Antibody edits against an MmcQ/YjbR family DNA-binding protein

This site posed a problem of mixed chemistry: a binder had to cover aromatic and aliphatic side chains while finding partners for nearby lysines, acidic residues and exposed loop backbone. The target was an MmcQ/YjbR family DNA-binding protein from Alphaproteobacteria, and the binder was an antibody Fv. All structures and binding effects described here were computed, not measured.

Target sequence: MIKPEKLRAEALKLPHALERPHFDWASFRVDAQKGKIFATLPPHHEFSNVFLTPDEQRMLCAAEPRIFFPVPNKWGEKGATSIRLAACDLATLRSALVMSWRHAAPVQLHALLPGK

Starting design: VH: EVQLVESGGGLVQPGGSLRLSCAASGFSFEYYDMNWVRQAPGKGLEWVGEIELYNGDYTTHYAESVKGRFTISRDDSKNSLYLQMNSLKTEDTAVYYCARGEPMPGVDSSRYGEDYPWGQGTTVTVSS VL: DIVMTQTPLSLSVTPGQPASISCKSSQSLDFKGRVTYLNWVLQKPGQSPQRLIYEASNRVSGVPDRFSGSGSGTDFTLKISRVEAEDVGVYYCMQDRRGYTFGQGTKLEIK

Structure prediction before any mutation:
């Protein structure tokens, strides 16, 4: 079980991570030129969303179908993936956040990720 | 309250140009796909095009009938959607609506029962 | 391109009687058994379009429960169990998987 404050804390540990609160939801982005959003946290906190490739989505949903599922719209067809927070553990959450962060960050920043 | 207000319609001659605007309020505009839909007098609804957001990048798609002539853009700092219409034809005569599209995942959206708002429309008349 | 075909194109209904509208799409509107990209839209006389049904069968908030949608894949139906005078207008099915594509519209009138 991952609580919203734990998700927020783990997202903000990533290099250049910045939370942008919105009316009733939050986004987490890479604070850099051309940096993109790598995770969102909706108001009900049942799940968080990350932005993966279709291949990554397929792999995670097959390996951990209780945790990962495609967003049920055309964003999901492009790789957007929901994480069921009640079923997720911390290691799985961190791995998914890093995968998404890598797509959102300019390549120059990838060396800032903690080592292996 | 979510609102969409179109403006910029008017009378224009064939071959002319016109720019429509749609002012958005009451929601986080920058995180929604947006659409233009039109309705010719006495006819049904026809999609014109969309501007989609994914991973911070915008992409546009157009109906074949307007491709190459119309351009959709947006300015998120002004909560505004635009339709640039060039090389106008009499067939382009219609009421033009902007319509809020799919939200970025994580936004609590009308996908669970809230209305996907449409504006009131702005009229474009292409006539000699 | 996805083509949406509606039948009938016109209905004239006595108040209190049911109405049914069919919509067929040229391609499946289902995504991985999780979502169906089919919507029903009503345009009342002199008004902007409004969405009634999303994901084939879910009513938008505030839509009366006499409206119901059903179907999957390529075949969809909108039913009104008891037509009222306020239900007059043009009903469109609409796919929203790839842009929006509308059916031709079904005009509902009261006898």
């Amino acid at each position: 079980m991952i609580k919203p404050e734990k998700l927020r804390a783990e997202a903000l540990k990533l290099p250049h991570a910045l939370e942008r609160p919105h009316f009733d939801w939050a986004s987490f982005r890479v604070d850099a030129q051309k940096g993109k959003i790598f995770a969102t946290l909706p108001p009900h906190h049942e799940f968080s969303n990350v932005f993966l490739t279709p291949d990554e989505q397929r792999m995670l949903c097959a390996a951990e179908p209780r945790i990962f599922f495609p967003v049920p719209n055309k964003w999901g067809e492009k790789g957007a993936t929901s994480i069921r927070l009640a079923a997720c553990d911390l290691a799985t959450l961190r791995s998914a956040l890093v995968m998404s962060w890598r797509h959102a960050a300019p390549v120059q920043l990838h060396a800032l990720l903690p080592g292996k | 309250e979510v609102q969409l207000v179109e403006s910029g319609g008017g009378l224009v001659q064939p071959g002319g140009s016109l720019r429509l605007s749609c002012a958005a309020s009451g929601f986080s505009f920058e995180y929604y796909d947006m659409n233009w839909v039109r309705q010719a007098p006495g006819k049904g609804l026809e999609w014109v095009g969309e501007i989609e957001l994914y991973n911070g990048d915008y992409t546009t798609h157009y109906a074949e009938s307007v491709k190459g002539r119309f351009t959709i853009s947006r300015d998120d700092s002004k909560n505004s959607l635009y339709l640039q219409m060039n090389s106008l034809k009499t067939e382009d005569t219609a009421v033009y609506y902007c319509a809020r599209g799919e939200p970025m995942p994580g936004v609590d959206s009308s996908r669970y029962g809230e209305d996907y708002p449409w504006g009131q429309g702005t009229t474009v008349t292409v006539s000699s | 391109d996805i083509v949406m075909t509606q039948t009938p194109l016109s209905l004239s209904v006595t108040p209190g009687q049911p109405a049914s509208i069919s919509c067929k799409s040229s391609q499946s509107l289902d995504f991985k058994g999780r979502v169906t990209y089919l919507n029903w839209v009503l345009q009342k006389p002199g008004q902007s379009p409004q969405r009634l049904i999303y994901e084939a069968s879910n009513r938008v908030s505030g839509v009366p429960d006499r409206f119901s949608g059903s179907g999957s894949g390529t075949d969809f139906t909108l039913k009104i169990s008891r037509v009222e005078a306020e239900d007059v207008g043009v009903y469109y099915c609409m796919q929203d998987r790839r842009g929006y594509t509308f059916g031709q519209g079904t005009k509902l009138e009261i006898k």

Binder residues carry H: for the heavy chain or L: for the light, and target residues have no prefix. Numbering is sequential along each chain and follows no antibody scheme.

In the starting model, CDR-H3 lay against Phe51 and Trp75, acidic CDR-H2 residues paired with Lys36, Lys74 and Lys78, and the light chain met the stretch from Pro72 to Glu77. This design was the initial running best.

Trial 1. H:Glu102Asp with H:Pro105Thr gave a predicted loss. The shorter acid no longer hydrogen-bonded to Asn73. Proline had rested against Asn49, Phe51, Val71 and Trp75, with a backbone hydrogen bond to Thr40; threonine instead touched Trp25 and Thr40 and bonded through its backbone to Asn49. Either the shorter reach or the reduced hydrophobic cover could have been responsible.

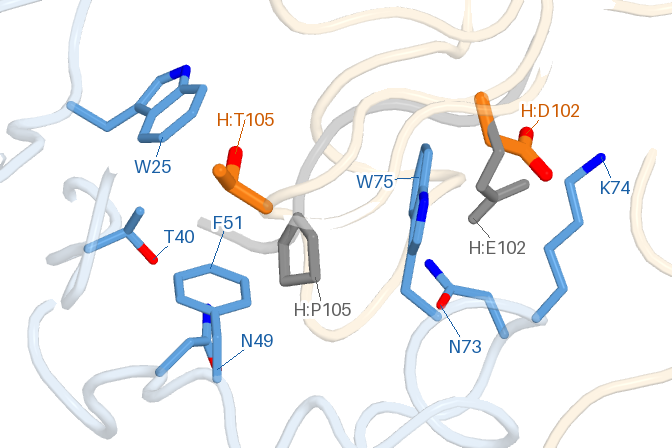
H:Glu102Asp and H:Pro105Thr near Thr40, Asn49, Asn73 and Trp75, with old side chains gray, new ones orange and target residues blue. In every panel, a dashed line is a polar contact in that particular model; the text goes by what most predictions agree on, which may be fewer bonds.

Trial 2. H:Glu52Asp and H:Asn55Gln left predicted binding essentially unchanged, and the pair was not kept. Aspartate preserved the salt bridges to Lys74 and Lys78, suggesting that charge mattered more than length there. Glutamine stayed against Lys36 but exchanged a backbone hydrogen bond to it for contact with Phe51 and a bond to that residue's backbone.

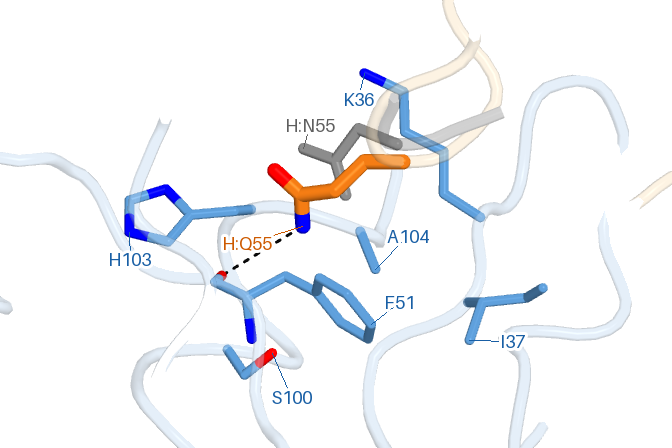
H:Asn55Gln beside Lys36, Ile37 and Phe51.

Trial 3. With H:Met104Pro and L:Tyr37Phe, the design ranked lower than the running best. Methionine had spanned Ile37, Phe51 and Trp75, whereas the compact proline only grazed Trp75. Phenylalanine still lay against Asn73 and Lys74 but, lacking a hydroxyl, lost the hydrogen bonds to their backbone and to Glu77. New polar contacts with Lys78 apparently did not compensate.

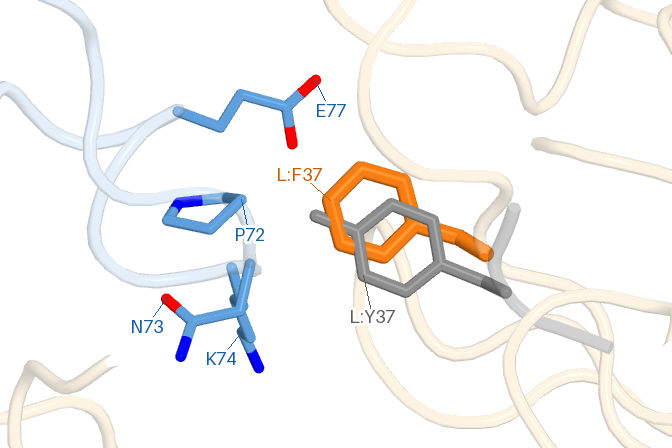
L:Tyr37Phe beside Asn73, Lys74 and Glu77.

Trial 4. H:Glu52Ala and H:Gly106Tyr produced a large predicted loss. The variant could not be placed reliably on the target, so its contacts were unknown. Alanine removed the charge that had paired with Lys74 and Lys78, and tyrosine added bulk where glycine had skimmed the surface around Thr40 and Asn49. Both were plausible causes.

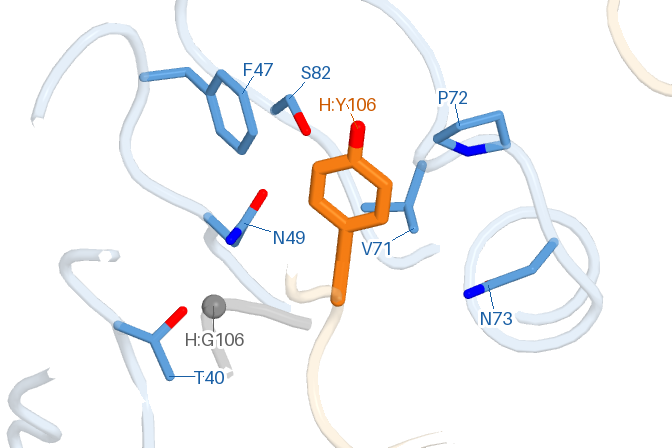
H:Gly106Tyr, overlaid on the earlier design's pose, near Thr40, Phe47, Asn49 and Val71.

Trial 5. The variant carrying H:Gly106Leu and H:Arg111Leu underperformed in silico. Leucine at H:106 turned a glancing contact with Trp25 into packing, and H:111 had no lasting target contact before or after. Elsewhere, H:Asp33 gained a salt bridge to Lys74. These contacts did not explain the loss, though CDR-H3 may have needed glycine's backbone freedom.

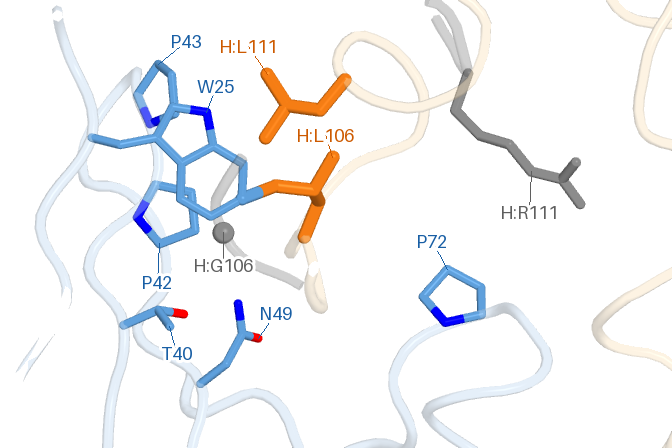
H:Gly106Leu and H:Arg111Leu with Trp25, Thr40, Pro42 and Pro43.

Trial 6. L:Phe31Trp with L:Arg34Leu gave a predicted gain, and this variant became the running best. The larger indole kept the contacts with Gly76 and Glu77 and also reached Pro70. Leucine settled against Pro70 and Pro72, which arginine had only brushed, and L:Val35 added contact with Asn73. Nonpolar side chains probably suited these proline rings, although neither edit was tested alone.

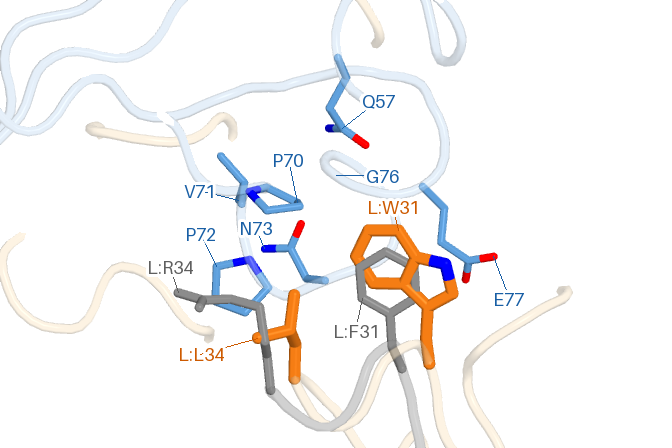
L:Phe31Trp and L:Arg34Leu near Pro70, Pro72, Gly76 and Glu77.

Trial 7. After H:Leu53Thr and H:Tyr116Asp, predicted binding was much stronger, and both edits joined the running best. Threonine only grazed Trp75, against which leucine had packed, and neither residue at H:116 held a target contact. Meanwhile, H:Tyr54 left Lys78 and bonded to the Lys34 backbone, and H:Glu52 lost its bridge to Lys74. Contacts seen in the starting model also returned, between H:Glu30 and Arg20 and between H:Tyr31 and Ile37. The edited residues' own contacts did not explain the gain, which may have come from loop rearrangement.

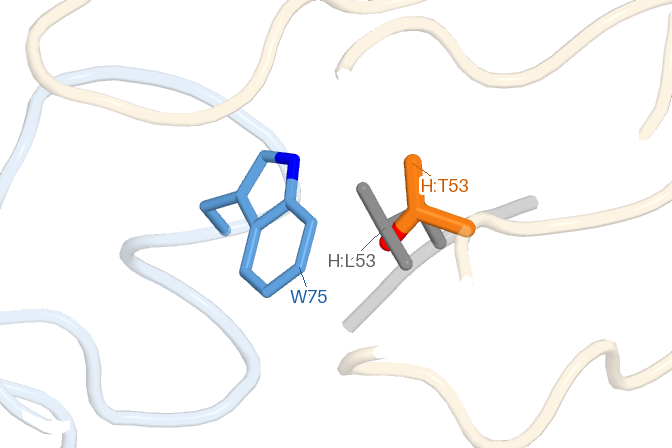
H:Leu53Thr beside Trp75.

Trial 8. With H:Tyr31Gly and L:Tyr37Thr, the modelled interface deteriorated sharply. H:Tyr31 had hydrogen-bonded to His22 and covered His22, Trp25 and Ile37; glycine kept none of this. Threonine at L:37 lost hold of Asn73, Lys74 and Glu77, and the binder shifted. Small residues seemed unable to span the gaps that these rings had filled.

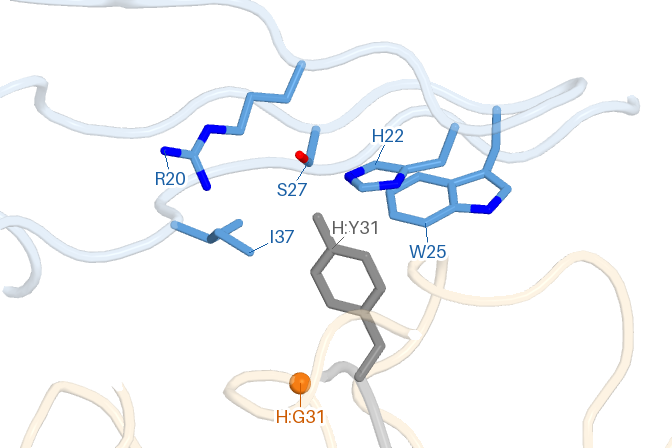
H:Tyr31Gly near His22, Trp25 and Ile37.

Trial 9. The combination of L:Tyr37Met and L:Arg97Lys ranked far lower than the running best. Methionine still touched Asn73 and Lys74 but made none of tyrosine's hydrogen bonds. Lysine, despite its positive charge, scarcely reached Glu77, arginine's salt-bridge partner. The pose moved, perhaps because Glu77 lost both of these polar partners together.

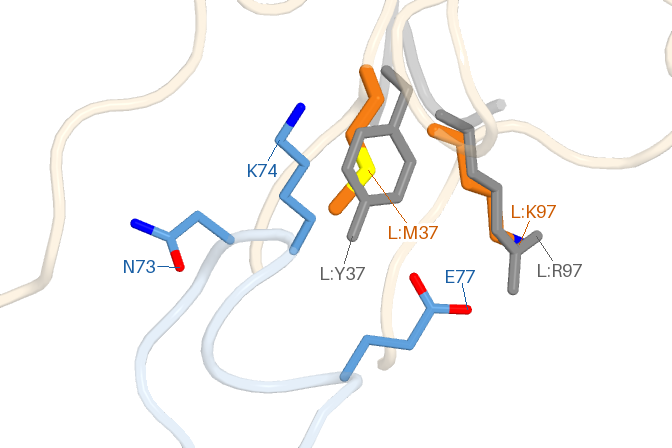
L:Tyr37Met and L:Arg97Lys with Asn73, Lys74 and Glu77.

Trial 10. L:Trp31Tyr and L:Tyr37Phe made predicted binding weaker. Tyrosine at L:31 traded Pro70 for Pro72 and added hydrogen bonds to the backbone of Gly76 and Glu77. Phenylalanine at L:37 again stayed against Asn73 and Lys74 without hydrogen bonding. The new bonds apparently did not offset the missing hydroxyl, the lost Pro70 contact, or both.

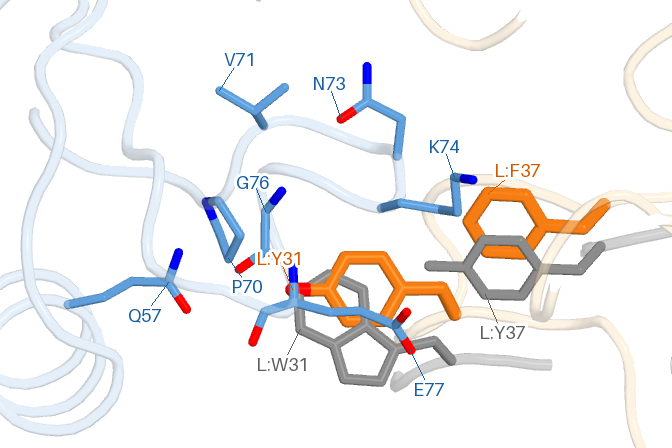
L:Trp31Tyr and L:Tyr37Phe near Pro70, Asn73, Lys74, Gly76 and Glu77.

Trial 11. H:Asn55Tyr plus H:Pro103Leu underperformed by a wide margin in silico. In the running best, asparagine touched Lys36, Ile37 and Trp75 and bonded to the Ile37 backbone; tyrosine lay against Phe51 and Trp75 instead. Leucine lost proline's backbone hydrogen bond to Trp75. H:Tyr54 also let go of Lys34 and Gly35, suggesting that CDR-H2 had loosened from that target loop.

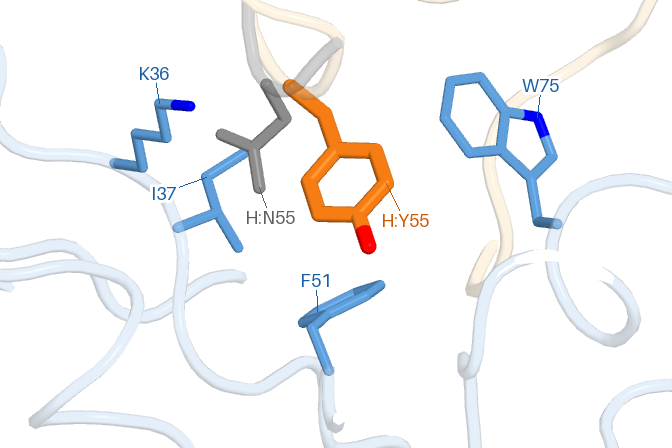
H:Asn55Tyr with Lys36, Ile37, Phe51 and Trp75.

Trial 12. For H:Tyr31Trp with H:Pro105Asn, the result was a large predicted loss. Tryptophan kept His22 and Trp25 and reached Ser27 and Thr40, but gave up Ile37 and the His22 hydrogen bond. Asparagine, like threonine earlier, left Phe51, Val71 and Trp75 for Trp25 and a backbone bond to Asn49. The binder shifted, possibly because a polar residue fitted that hydrophobic patch poorly.

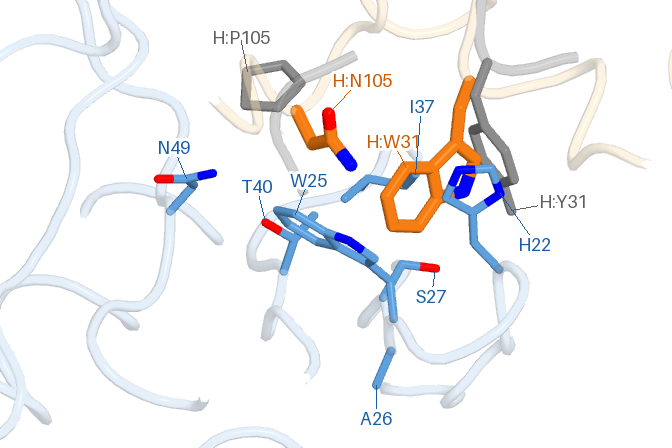
H:Tyr31Trp and H:Pro105Asn near His22, Trp25, Ile37, Thr40 and Asn49.

Trial 13. With H:Pro105Leu and H:Gly106Tyr, the modelled interface deteriorated. Leucine retained Phe51 and Trp75 and added Ile37, but lost Asn49, Val71 and the Thr40 bond. Tyrosine met Phe23 and Trp25 and bonded to Asp24 and, through its backbone, Asn73. These additions came with an altered pose in which H:Tyr31 lost Trp25, Ile37 and its His22 bond, which may have outweighed them.

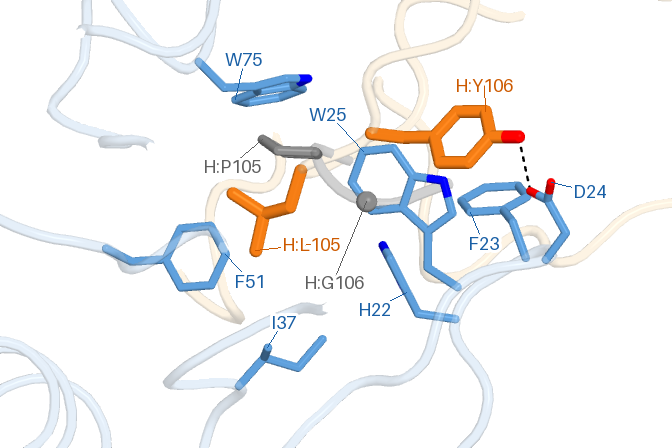
H:Pro105Leu and H:Gly106Tyr with Phe23, Asp24, Trp25, Phe51 and Trp75.

Trial 14. H:Gly106Tyr and H:Val107Trp left predicted binding much weaker than in the running best. This time the tyrosine made only fleeting contacts, while tryptophan kept valine's contact with Trp25 and added Phe47. Elsewhere, H:Glu30 parted from Arg20, H:Tyr54 lost packing on Lys34, and H:Asn55 left Trp75. Bulk in CDR-H3 may have disturbed the other heavy-chain loops.

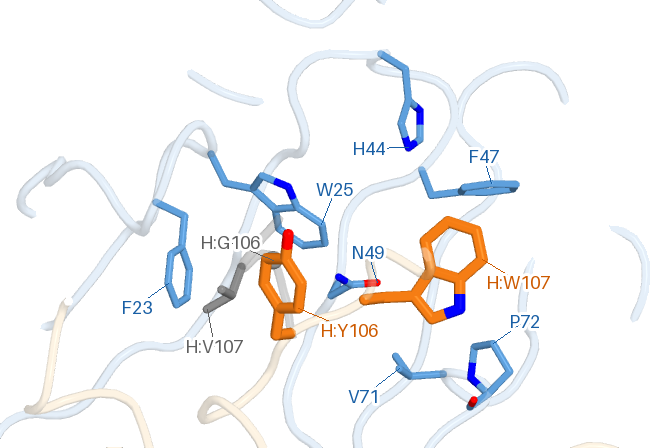
H:Gly106Tyr and H:Val107Trp near Trp25, Phe47 and Val71, with the old binder overlaid on the new pose.

The best design overall came from trial 7 and carried L:Phe31Trp, L:Arg34Leu, H:Leu53Thr and H:Tyr116Asp. It ranked far higher than the start, and its interface was predicted with confidence.

Final design: VH: EVQLVESGGGLVQPGGSLRLSCAASGFSFEYYDMNWVRQAPGKGLEWVGEIETYNGDYTTHYAESVKGRFTISRDDSKNSLYLQMNSLKTEDTAVYYCARGEPMPGVDSSRYGEDDPWGQGTTVTVSS VL: DIVMTQTPLSLSVTPGQPASISCKSSQSLDWKGLVTYLNWVLQKPGQSPQRLIYEASNRVSGVPDRFSGSGSGTDFTLKISRVEAEDVGVYYCMQDRRGYTFGQGTKLEIK

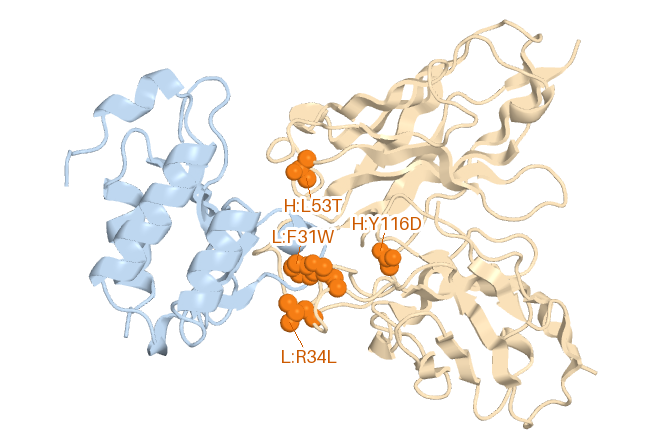
The final complex, with the target pale blue, the binder pale orange and side chains that differ from the start as orange spheres.

Because every trial paired its edits, the preferences at single positions remained inferences. At the centre of the site, the predictions favored nonpolar cover of Phe51 and Trp75 by H:Met104 and H:Pro105, with glycine at H:106. Over Pro70 and Pro72, they favored the large ring of L:Trp31 together with the aliphatic L:Leu34. Tyrosine, able both to pack and to hydrogen-bond, was preferred at H:31 against His22 and at L:37 against Asn73, Lys74 and Glu77. H:Tyr54 and an amide at H:55 engaged the backbone from Lys34 to Ile37, while H:Thr53 and H:Asp116 were favored as a pair, probably for indirect reasons.

The favored model also matched charges, with acids at H:30, H:50, H:52 and H:57 facing Arg20, Lys74, Lys78 and Lys36, respectively, and L:Arg97 facing Glu77. The predictions argued against replacing the tyrosines at H:31 and L:37, removing the charge at H:52, substituting the prolines at H:103 and H:105, or adding bulk at H:106 and H:107, even where a larger side chain found new contacts.